# Reshaping a nanobody against FlgB

The starting design was a 112-residue nanobody set against a mostly helical surface of FlgB, a rod protein of the bacterial flagellar basal body. All structures and binding outcomes here came from computational prediction, and none was measured experimentally.

Target sequence: MALVGLERALDVLVMRAQVLAGNLANASTPGYLRRDVPFYEAMRTALAGQPLSRVPTRLDMTSAVRGDGNNTTPEKELAALTETSLLYRTILQLTEKGLAQLQAAITEGRRV

Starting nanobody: EVQLVESGGGLVQAGGSLRLSCVASGITIKGNVLAWYRQPPGNERDWVATIFNRLTIYADSVKGRFTVSRDNAKNTLYLQMNSLEPEDTATYYCWDSDHKIWGQGTLVTVSS

Co-folded model of the target and the binder:
Amino acid sequence: MALVGLERALDVLVMRAQVLAGNLANASTPGYLRRDVPFYEAMRTALAGQPLSRVPTRLDMTSAVRGDGNNTTPEKELAALTETSLLYRTILQLTEKGLAQLQAAITEGRRV
Amino acid sequence: EVQLVESGGGLVQAGGSLRLSCVASGITIKGNVLAWYRQPPGNERDWVATIFNRLTIYADSVKGRFTVSRDNAKNTLYLQMNSLEPEDTATYYCWDSDHKIWGQGTLVTVSS
Repeated sequence: MALVGLERALDVLVMRAQVLAGNLANASTPGYLRRDVPFYEAMRTALAGQPLSRVPTRLDMTSAVRGDGNNTTPEKELAALTETSLLYRTILQLTEKGLAQLQAAITEGRRV
Repeated sequence: EVQLVESGGGLVQAGGSLRLSCVASGITIKGNVLAWYRQPPGNERDWVATIFNRLTIYADSVKGRFTVSRDNAKNTLYLQMNSLEPEDTATYYCWDSDHKIWGQGTLVTVSS
């Protein structure tokens, strides 16, 4: 597992959390259209170790639009934020484990 | 047994303050996406506030008057409600989005 890919994946997840929090903060803003990260594409690129010039975001043109022109739903934003948070913790644990394994290998090599 | 238990509700005059508590047992709330909802009499349950790590987000109707916080050592979610209005009258529920569980609710009545 390449540690750089894990670090890039964490960057994608942080960006997504910020975008989702912005949607929730604008849940009452007339005319606001929610944004999201094209999640699977961005994560695939990041985990492969490929550089991302920037984490892409897009307007969601598919969610139902309310009478005030806003298409956010707090419940949906919370669910997406939760999914992002859970994956962030998983990737963070993998990153920490990879660092610990590398440090152990360096220590054992010093004794040989 | 996993449960969330709200307390601190009661009768208060307009302009007053209350602090609600939501104590979790059987789960740890640290790092979770947590929310407060409220259900006014005869109406649907409405989102009020969310906390995730250091990020706090509020519905427009409560911004500047309510503060959500968390004490991880006590495994407790709080809602400080200031400058209460009769429109704040509702049963308040805590929600753990990670475990998808609700508390039983605590009634807040704001009289003029």

Residues are numbered sequentially along each chain, not by an antibody scheme. In CDR1, the backbone of Gly31 hydrogen-bonded to FlgB Arg89, and Val33 rested on FlgB Leu81 and Thr82. In CDR2, Thr50, Phe52, Leu55 and Ile57 covered target residues Ala21, Leu24, Ala25, Leu78, Leu81 and Ser85. In CDR3, Ser97 hydrogen-bonded to FlgB Thr82, and Asp98 formed a salt bridge with FlgB Arg89. The framework joined in through Tyr37, Trp47 and Asp60.

Each mutant was built on, and compared with, the best design so far, called the incumbent. Substitutions always refer to the nanobody.

## Gly31Asn and Asp98Glu

With Gly31Asn and Asp98Glu, predicted binding was essentially unchanged. The backbone hydrogen bond from position 31 moved from FlgB Arg89 to Ser85, while the new asparagine lay against that arginine. Glu98 kept the salt bridge and leaned on FlgB Leu86 instead of Thr82, so a longer acid apparently could do the same job. The starting design remained the incumbent.

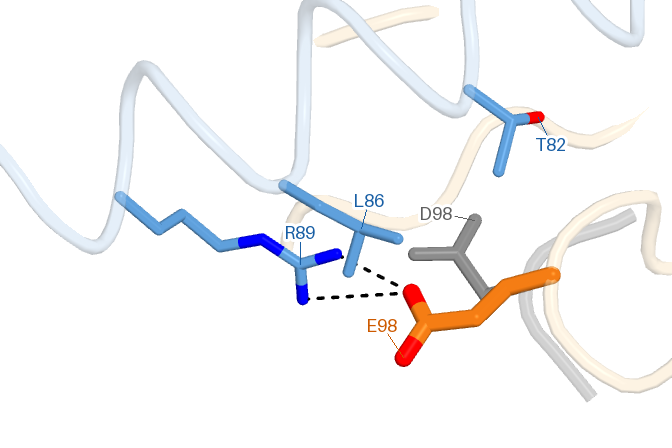
Asp98Glu beside FlgB Thr82, Leu86 and Arg89, with the old side chain in gray, the new one in orange and target residues in blue. Here and below, any dashes link polar atoms that lie close in one sampled model; the text follows the consensus of the predictions, so the two can differ.

## Gly31Ser, Ala35Pro and Asp98Pro

Gly31Ser, Ala35Pro and Asp98Pro were together predicted to diminish binding sharply, leaving no reliable pose. Proline at 98 removed the charge that had paired with FlgB Arg89. Ala35 had only grazed FlgB Leu78, but proline lacks a backbone NH and may have disturbed the nanobody's strand there.

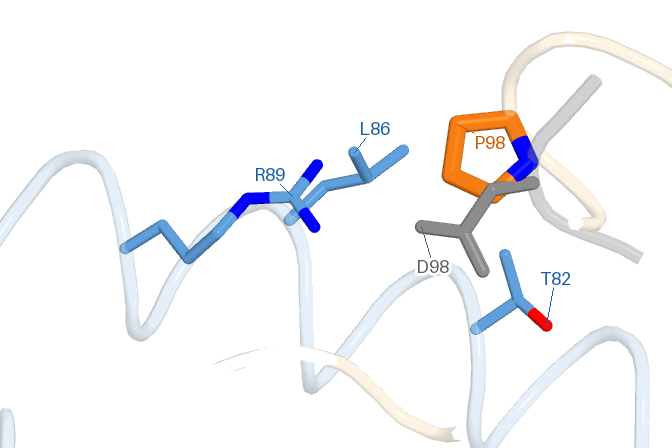
Asp98Pro with target residues Thr82, Leu86 and Arg89.

## Gly31Leu, Val33Phe and Ser97Thr

The mutant carrying Gly31Leu, Val33Phe and Ser97Thr was predicted to bind far more weakly. It could not be placed with confidence, so only the old contacts offered clues. Val33 and Ser97 had both met FlgB Thr82, and enlarging them together may have crowded that patch of helix.

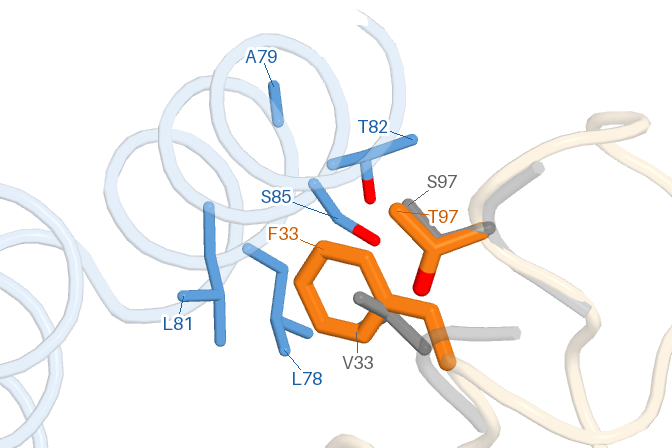
Val33Phe and Ser97Thr, laid onto the incumbent's pose, near FlgB Leu81, Thr82 and Ser85.

## Asn32Gln, Phe52Tyr and Asp98Glu

Combining Asn32Gln, Phe52Tyr and Asp98Glu was expected to reduce affinity greatly, and no dependable complex emerged. Glu98 had been tolerated earlier, which pointed toward the other substitutions. Asn32 had scarcely reached FlgB Arg89, whereas Phe52 had sat against Leu81 and Ser85, where an added hydroxyl might have lacked room.

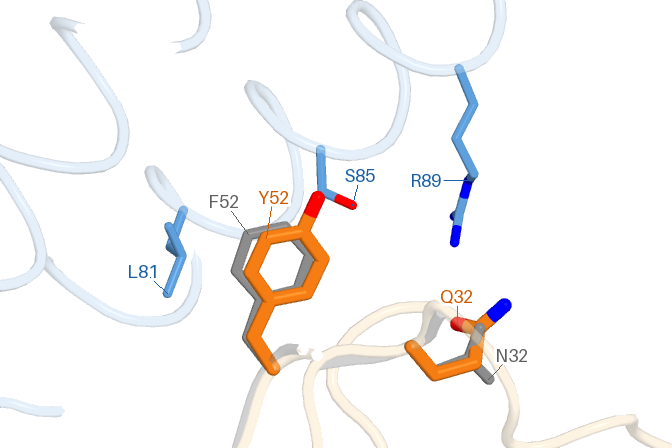
Phe52Tyr and Asn32Gln, overlaid on the incumbent's pose, with FlgB Leu81, Ser85 and Arg89.

## Phe52Leu, Ile57Phe and Ser97Met

Phe52Leu, Ile57Phe and Ser97Met gave a mutant predicted to bind much more weakly, with its position unresolved. All the new side chains were hydrophobic, but shape probably mattered too. Leucine removed the flat ring beside FlgB Leu81, phenylalanine added bulk over Ala21, Leu24 and Ala25, and methionine lacked the hydroxyl that had bonded to Thr82.

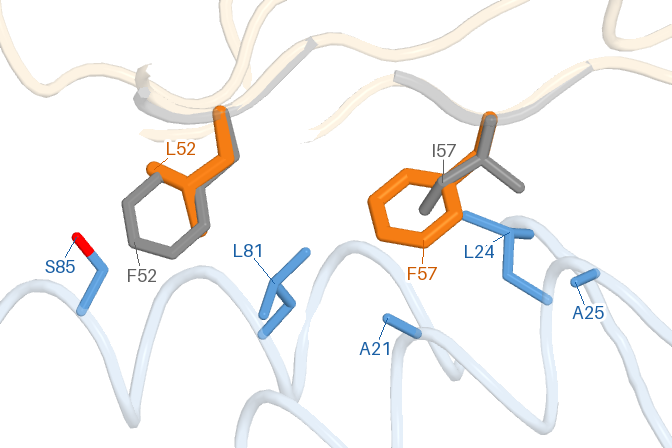
Ile57Phe and Phe52Leu, placed in the incumbent's pose, facing FlgB Ala21, Leu24, Ala25, Leu81 and Ser85.

## Gly31Phe and Asn53Leu

Gly31Phe and Asn53Leu were together predicted to boost binding. Where glycine had offered only a backbone bond to FlgB Arg89, Phe31 lay against Tyr88, Arg89 and Leu92, with its backbone bonded to Ser85. Asn53 had lacked a steady partner, but Leu53 also reached FlgB Tyr88. Covering this largely nonpolar patch plausibly explained the gain, though neither substitution was tested alone.

Elsewhere, Asp98 gained a hydrogen bond to FlgB Ser85, while Tyr37 lost its bond to FlgB Glu75 and Val33 drew away from FlgB Thr82. This mutant became the incumbent.

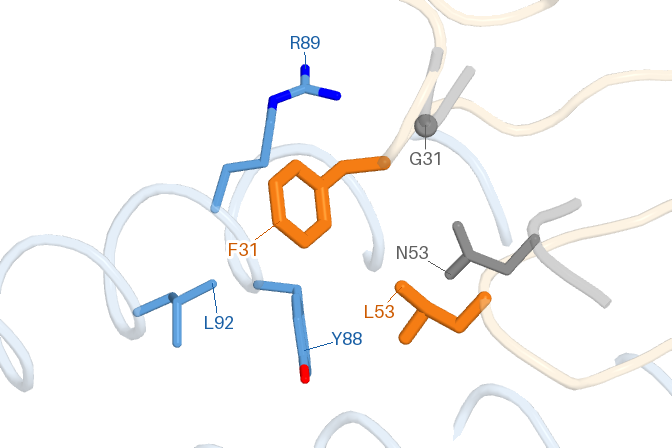
Gly31Phe and Asn53Leu beside FlgB Tyr88, Arg89 and Leu92.

## Phe31Gly, Leu53Gly and Leu55Ala

Phe31Gly, Leu53Gly and Leu55Ala were expected to reduce affinity steeply, and the pose became uncertain. The glycines stripped away side chains that had covered FlgB Tyr88 and Leu92, and alanine shortened the one now resting on Ala17 and Gln18. Lost nonpolar contact was the likely cause, perhaps compounded by floppier loops.

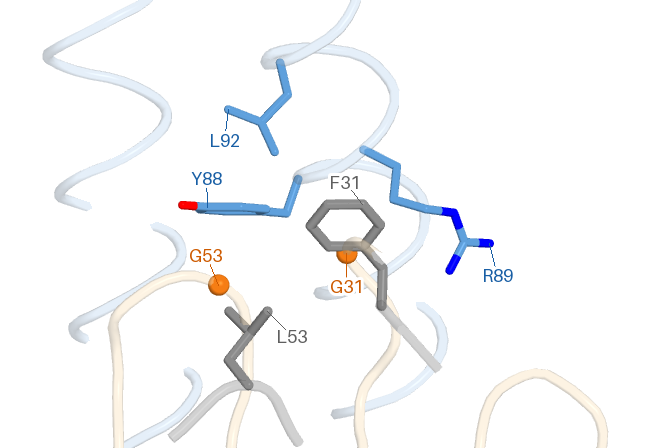
Phe31Gly and Leu53Gly with target residues Tyr88, Arg89 and Leu92.

## Leu55Ile and His99Arg

With Leu55Ile and His99Arg, the nanobody was predicted to bind more weakly. Ile55 touched FlgB Ala17 and Gln18 just as leucine had, and neither residue at 99 had a stable partner. The local contacts therefore did not explain the decline. Farther off, Phe31 lost its backbone bond to FlgB Ser85 and Thr50 left FlgB Leu24, hinting at a small shift in seating.

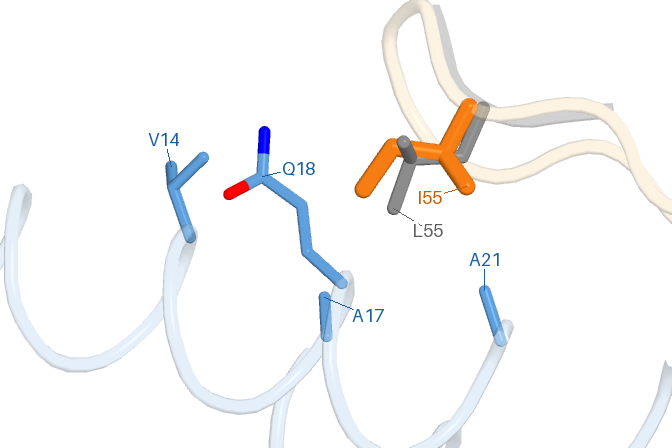
Leu55Ile among FlgB Val14, Ala17, Gln18 and Ala21.

## Asn32Glu, Val33Trp and Leu53Ile

Asn32Glu, Val33Trp and Leu53Ile were predicted to diminish binding severely, with no trustworthy pose. In the incumbent, Asn32 hydrogen-bonded to FlgB Arg89, Val33 touched Leu81 and Leu53 touched Tyr88. Glutamate might have suited the arginine, but tryptophan was probably too large for valine's space, echoing the earlier phenylalanine at 33.

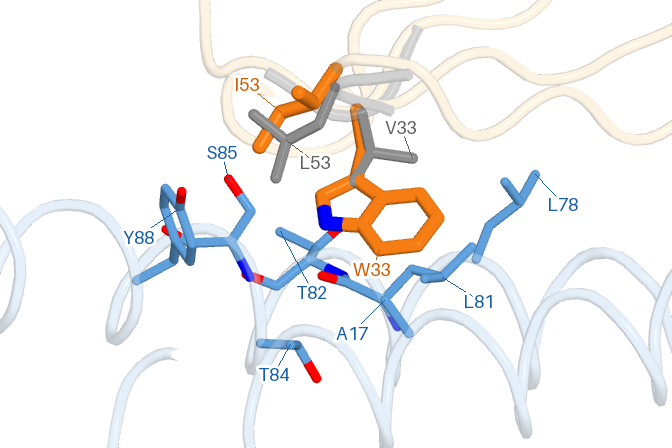
Val33Trp and Leu53Ile, superimposed on the incumbent's pose, near FlgB Leu81, Thr82, Ser85 and Tyr88.

## Val33Asn, Leu55Ile and His99Arg

The mutant with Val33Asn, Leu55Ile and His99Arg was predicted to bind more tightly. Because the latter two had lowered predicted binding as a pair, the credit went to Val33Asn, at least in this background. Valine had simply touched FlgB Leu81. Asparagine kept that contact, reached Ser85, and hydrogen-bonded to both Thr82 and Ser85. Its compact amide seemed well matched to those hydroxyl-bearing residues.

Ile55 stayed on FlgB Ala17 and Gln18, while Arg99 sat near FlgB Arg89, a potentially repulsive pairing. Trp47 gained contact with FlgB Leu78, Phe52 reached Tyr88, and Asp60 bonded to Ser28. In exchange, the Phe31 backbone and Asn32 lost their hydrogen bonds, and Tyr37 left FlgB Leu78. All three substitutions passed into the new incumbent.

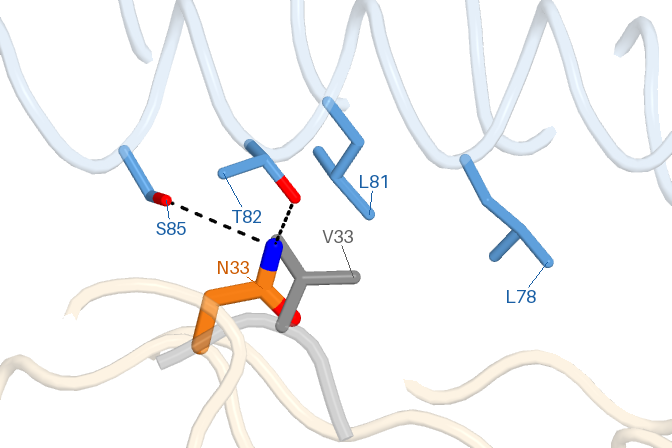
Val33Asn facing FlgB Leu78, Leu81, Thr82 and Ser85.

## Phe31Leu, Leu53Val and Asp98His

Phe31Leu, Leu53Val and Asp98His were expected to reduce affinity drastically, and no placement was convincing. Asp98 had bonded to FlgB Ser85, touched Leu86 and paired with Arg89, and histidine could not supply its negative charge. The smaller side chains at 31 and 53 may also have fallen short of FlgB Leu92 and Tyr88.

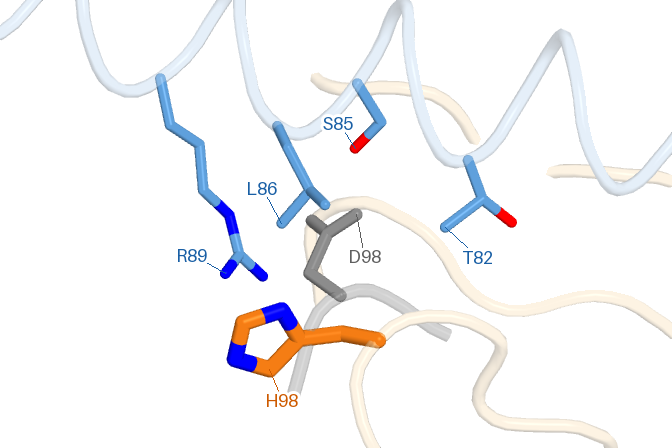
Asp98His with target residues Thr82, Ser85, Leu86 and Arg89.

## Thr50Met, Phe52Pro and Ser97Gly

A much weaker interaction was predicted for Thr50Met, Phe52Pro and Ser97Gly, without a settled pose. Phe52 had spanned FlgB Ala17, Ser85 and Tyr88, bridging helical segments in a way proline probably could not. Glycine removed the side chain next to FlgB Thr82, and methionine added length where Thr50 had only brushed Leu78 and Leu81.

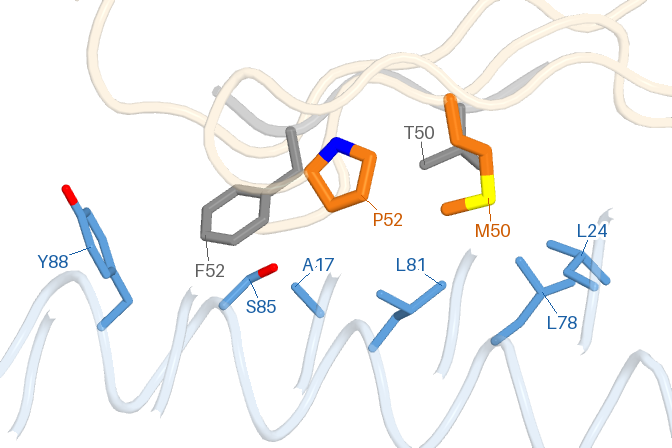
Phe52Pro and Thr50Met near FlgB Ala17, Leu78, Leu81, Ser85 and Tyr88.

## Thr50Val, Phe52Asn and Ile55Asn

Thr50Val, Phe52Asn and Ile55Asn were predicted to diminish binding greatly, leaving the docking in doubt. Valine resembled threonine in shape, so the asparagines seemed likelier causes. They put small polar groups where nonpolar side chains had covered FlgB Ala17, Gln18 and Tyr88.

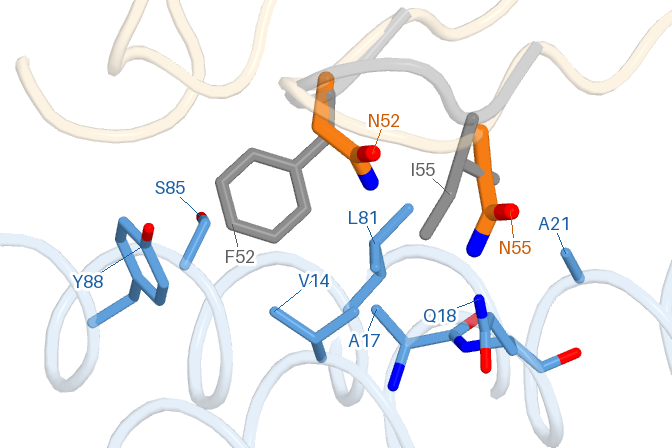
Phe52Asn and Ile55Asn, laid onto the incumbent's pose, with FlgB Ala17, Gln18, Ser85 and Tyr88.

## Phe52Leu, Leu53Phe and Asp98Ser

Carrying Phe52Leu, Leu53Phe and Asp98Ser, the nanobody was predicted to bind far more weakly and had no credible pose. Swapping the CDR2 neighbors preserved composition but moved the ring from its place against FlgB Ala17, Ser85 and Tyr88. Serine also gave up the charge needed to pair with FlgB Arg89, so either change could have been responsible.

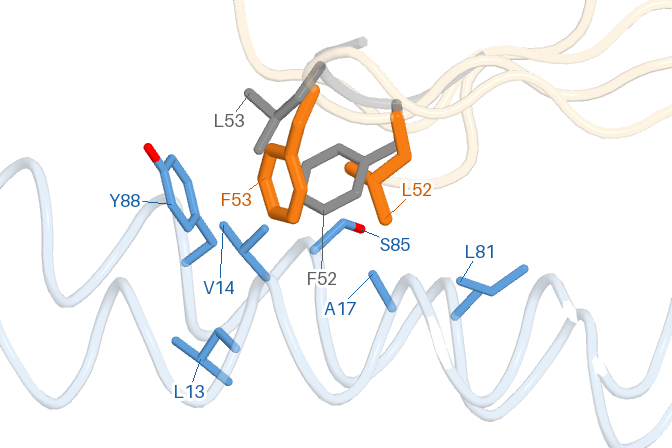
Phe52Leu and Leu53Phe beside FlgB Ala17, Leu81, Ser85 and Tyr88.

## Phe31Glu, Thr50Asp and Ile57Leu

Expected affinity fell heavily with Phe31Glu, Thr50Asp and Ile57Leu, and the complex was poorly defined. Acids replaced residues near FlgB Leu92, Leu78 and Leu81, and burying charge against leucines is generally costly. Leu57 was a milder change, though its branching might have altered the fit on FlgB Ala21 and Leu24.

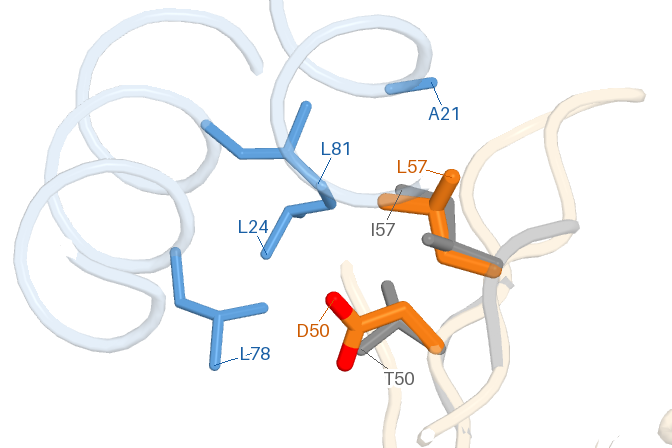
Ile57Leu and Thr50Asp, overlaid on the incumbent's pose, near FlgB Ala21, Leu24, Leu78 and Leu81.

## Asn33Thr and Ser97Leu

Asn33Thr and Ser97Leu were predicted to weaken binding substantially, and no pose could be trusted. Threonine, although polar, may have been too short to reproduce the bonds from Asn33 to FlgB Thr82 and Ser85. Since similarly shaped valine had been tolerated at 33, crowding of FlgB Thr82 by Leu97 was also a strong suspect.

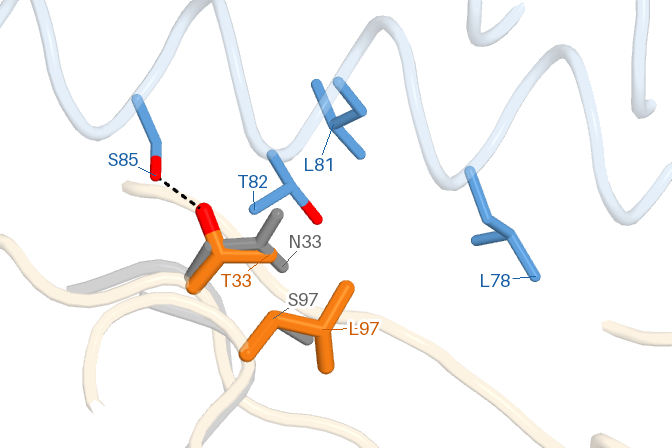
Asn33Thr and Ser97Leu with FlgB Leu78, Leu81, Thr82 and Ser85.

## Phe31Asn, Phe52Asn and Ile55Leu

With Phe31Asn, Phe52Asn and Ile55Leu, the mutant was predicted to bind much more weakly, and it docked differently. Asn31 made a backbone bond to FlgB Arg35, Asn52 bonded to the backbone of the target's Gly31 and touched its Leu33, and Leu55 lay against the target's Gly31 and Gly69. Losing the rings that had rested on FlgB Leu92, Ala17 and Tyr88 probably undermined the original pose.

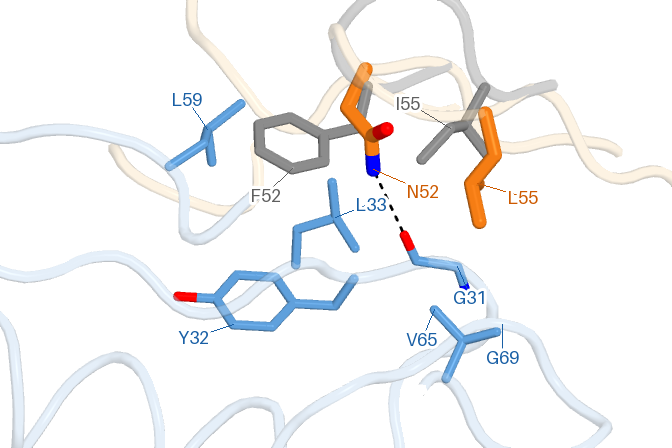
Phe52Asn and Ile55Leu, with the incumbent laid onto the mutant's pose, near FlgB Gly31, Leu33 and Gly69.

## What FlgB wants from a binder

The best design overall carried Gly31Phe, Val33Asn, Asn53Leu, Leu55Ile and His99Arg. It was predicted to bind more tightly than the start, with a confidently modelled interface.

Final nanobody: EVQLVESGGGLVQAGGSLRLSCVASGITIKFNNLAWYRQPPGNERDWVATIFLRITIYADSVKGRFTVSRDNAKNTLYLQMNSLEPEDTATYYCWDSDRKIWGQGTLVTVSS

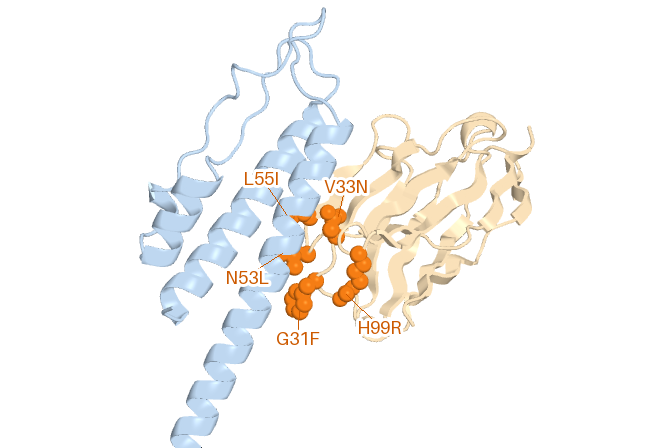
The whole final complex, with FlgB in pale blue, the nanobody in pale orange and side chains that differ from the start as orange spheres.

The predictions favored nonpolar cover around a small polar center. On the nanobody, that meant Phe31 against FlgB Leu92, Leu53 against Tyr88, and Phe52 spanning Ala17, Ser85 and Tyr88. An aliphatic residue at 55 covered FlgB Ala17 and Gln18, Ile57 covered Ala21 and Leu24, and Trp47 rested on Leu24 and Leu78.

At the center, they favored asparagine at 33 to hydrogen-bond with FlgB Thr82 and Ser85, the best-supported single substitution. Serine suited 97, and an acid at 98 paired with FlgB Arg89. Toward the edge, Asp60 bonded to FlgB Ser28. Ile55 and Arg99 were carried along without evidence that they helped.

Predicted binding fell sharply in every mutant that replaced Phe52 or Ser97, put an aromatic ring at 33, removed the charge at 98, or set acids against the target's leucines. Those changes always came with others, so the predictions favor avoiding them without establishing the cost of each one.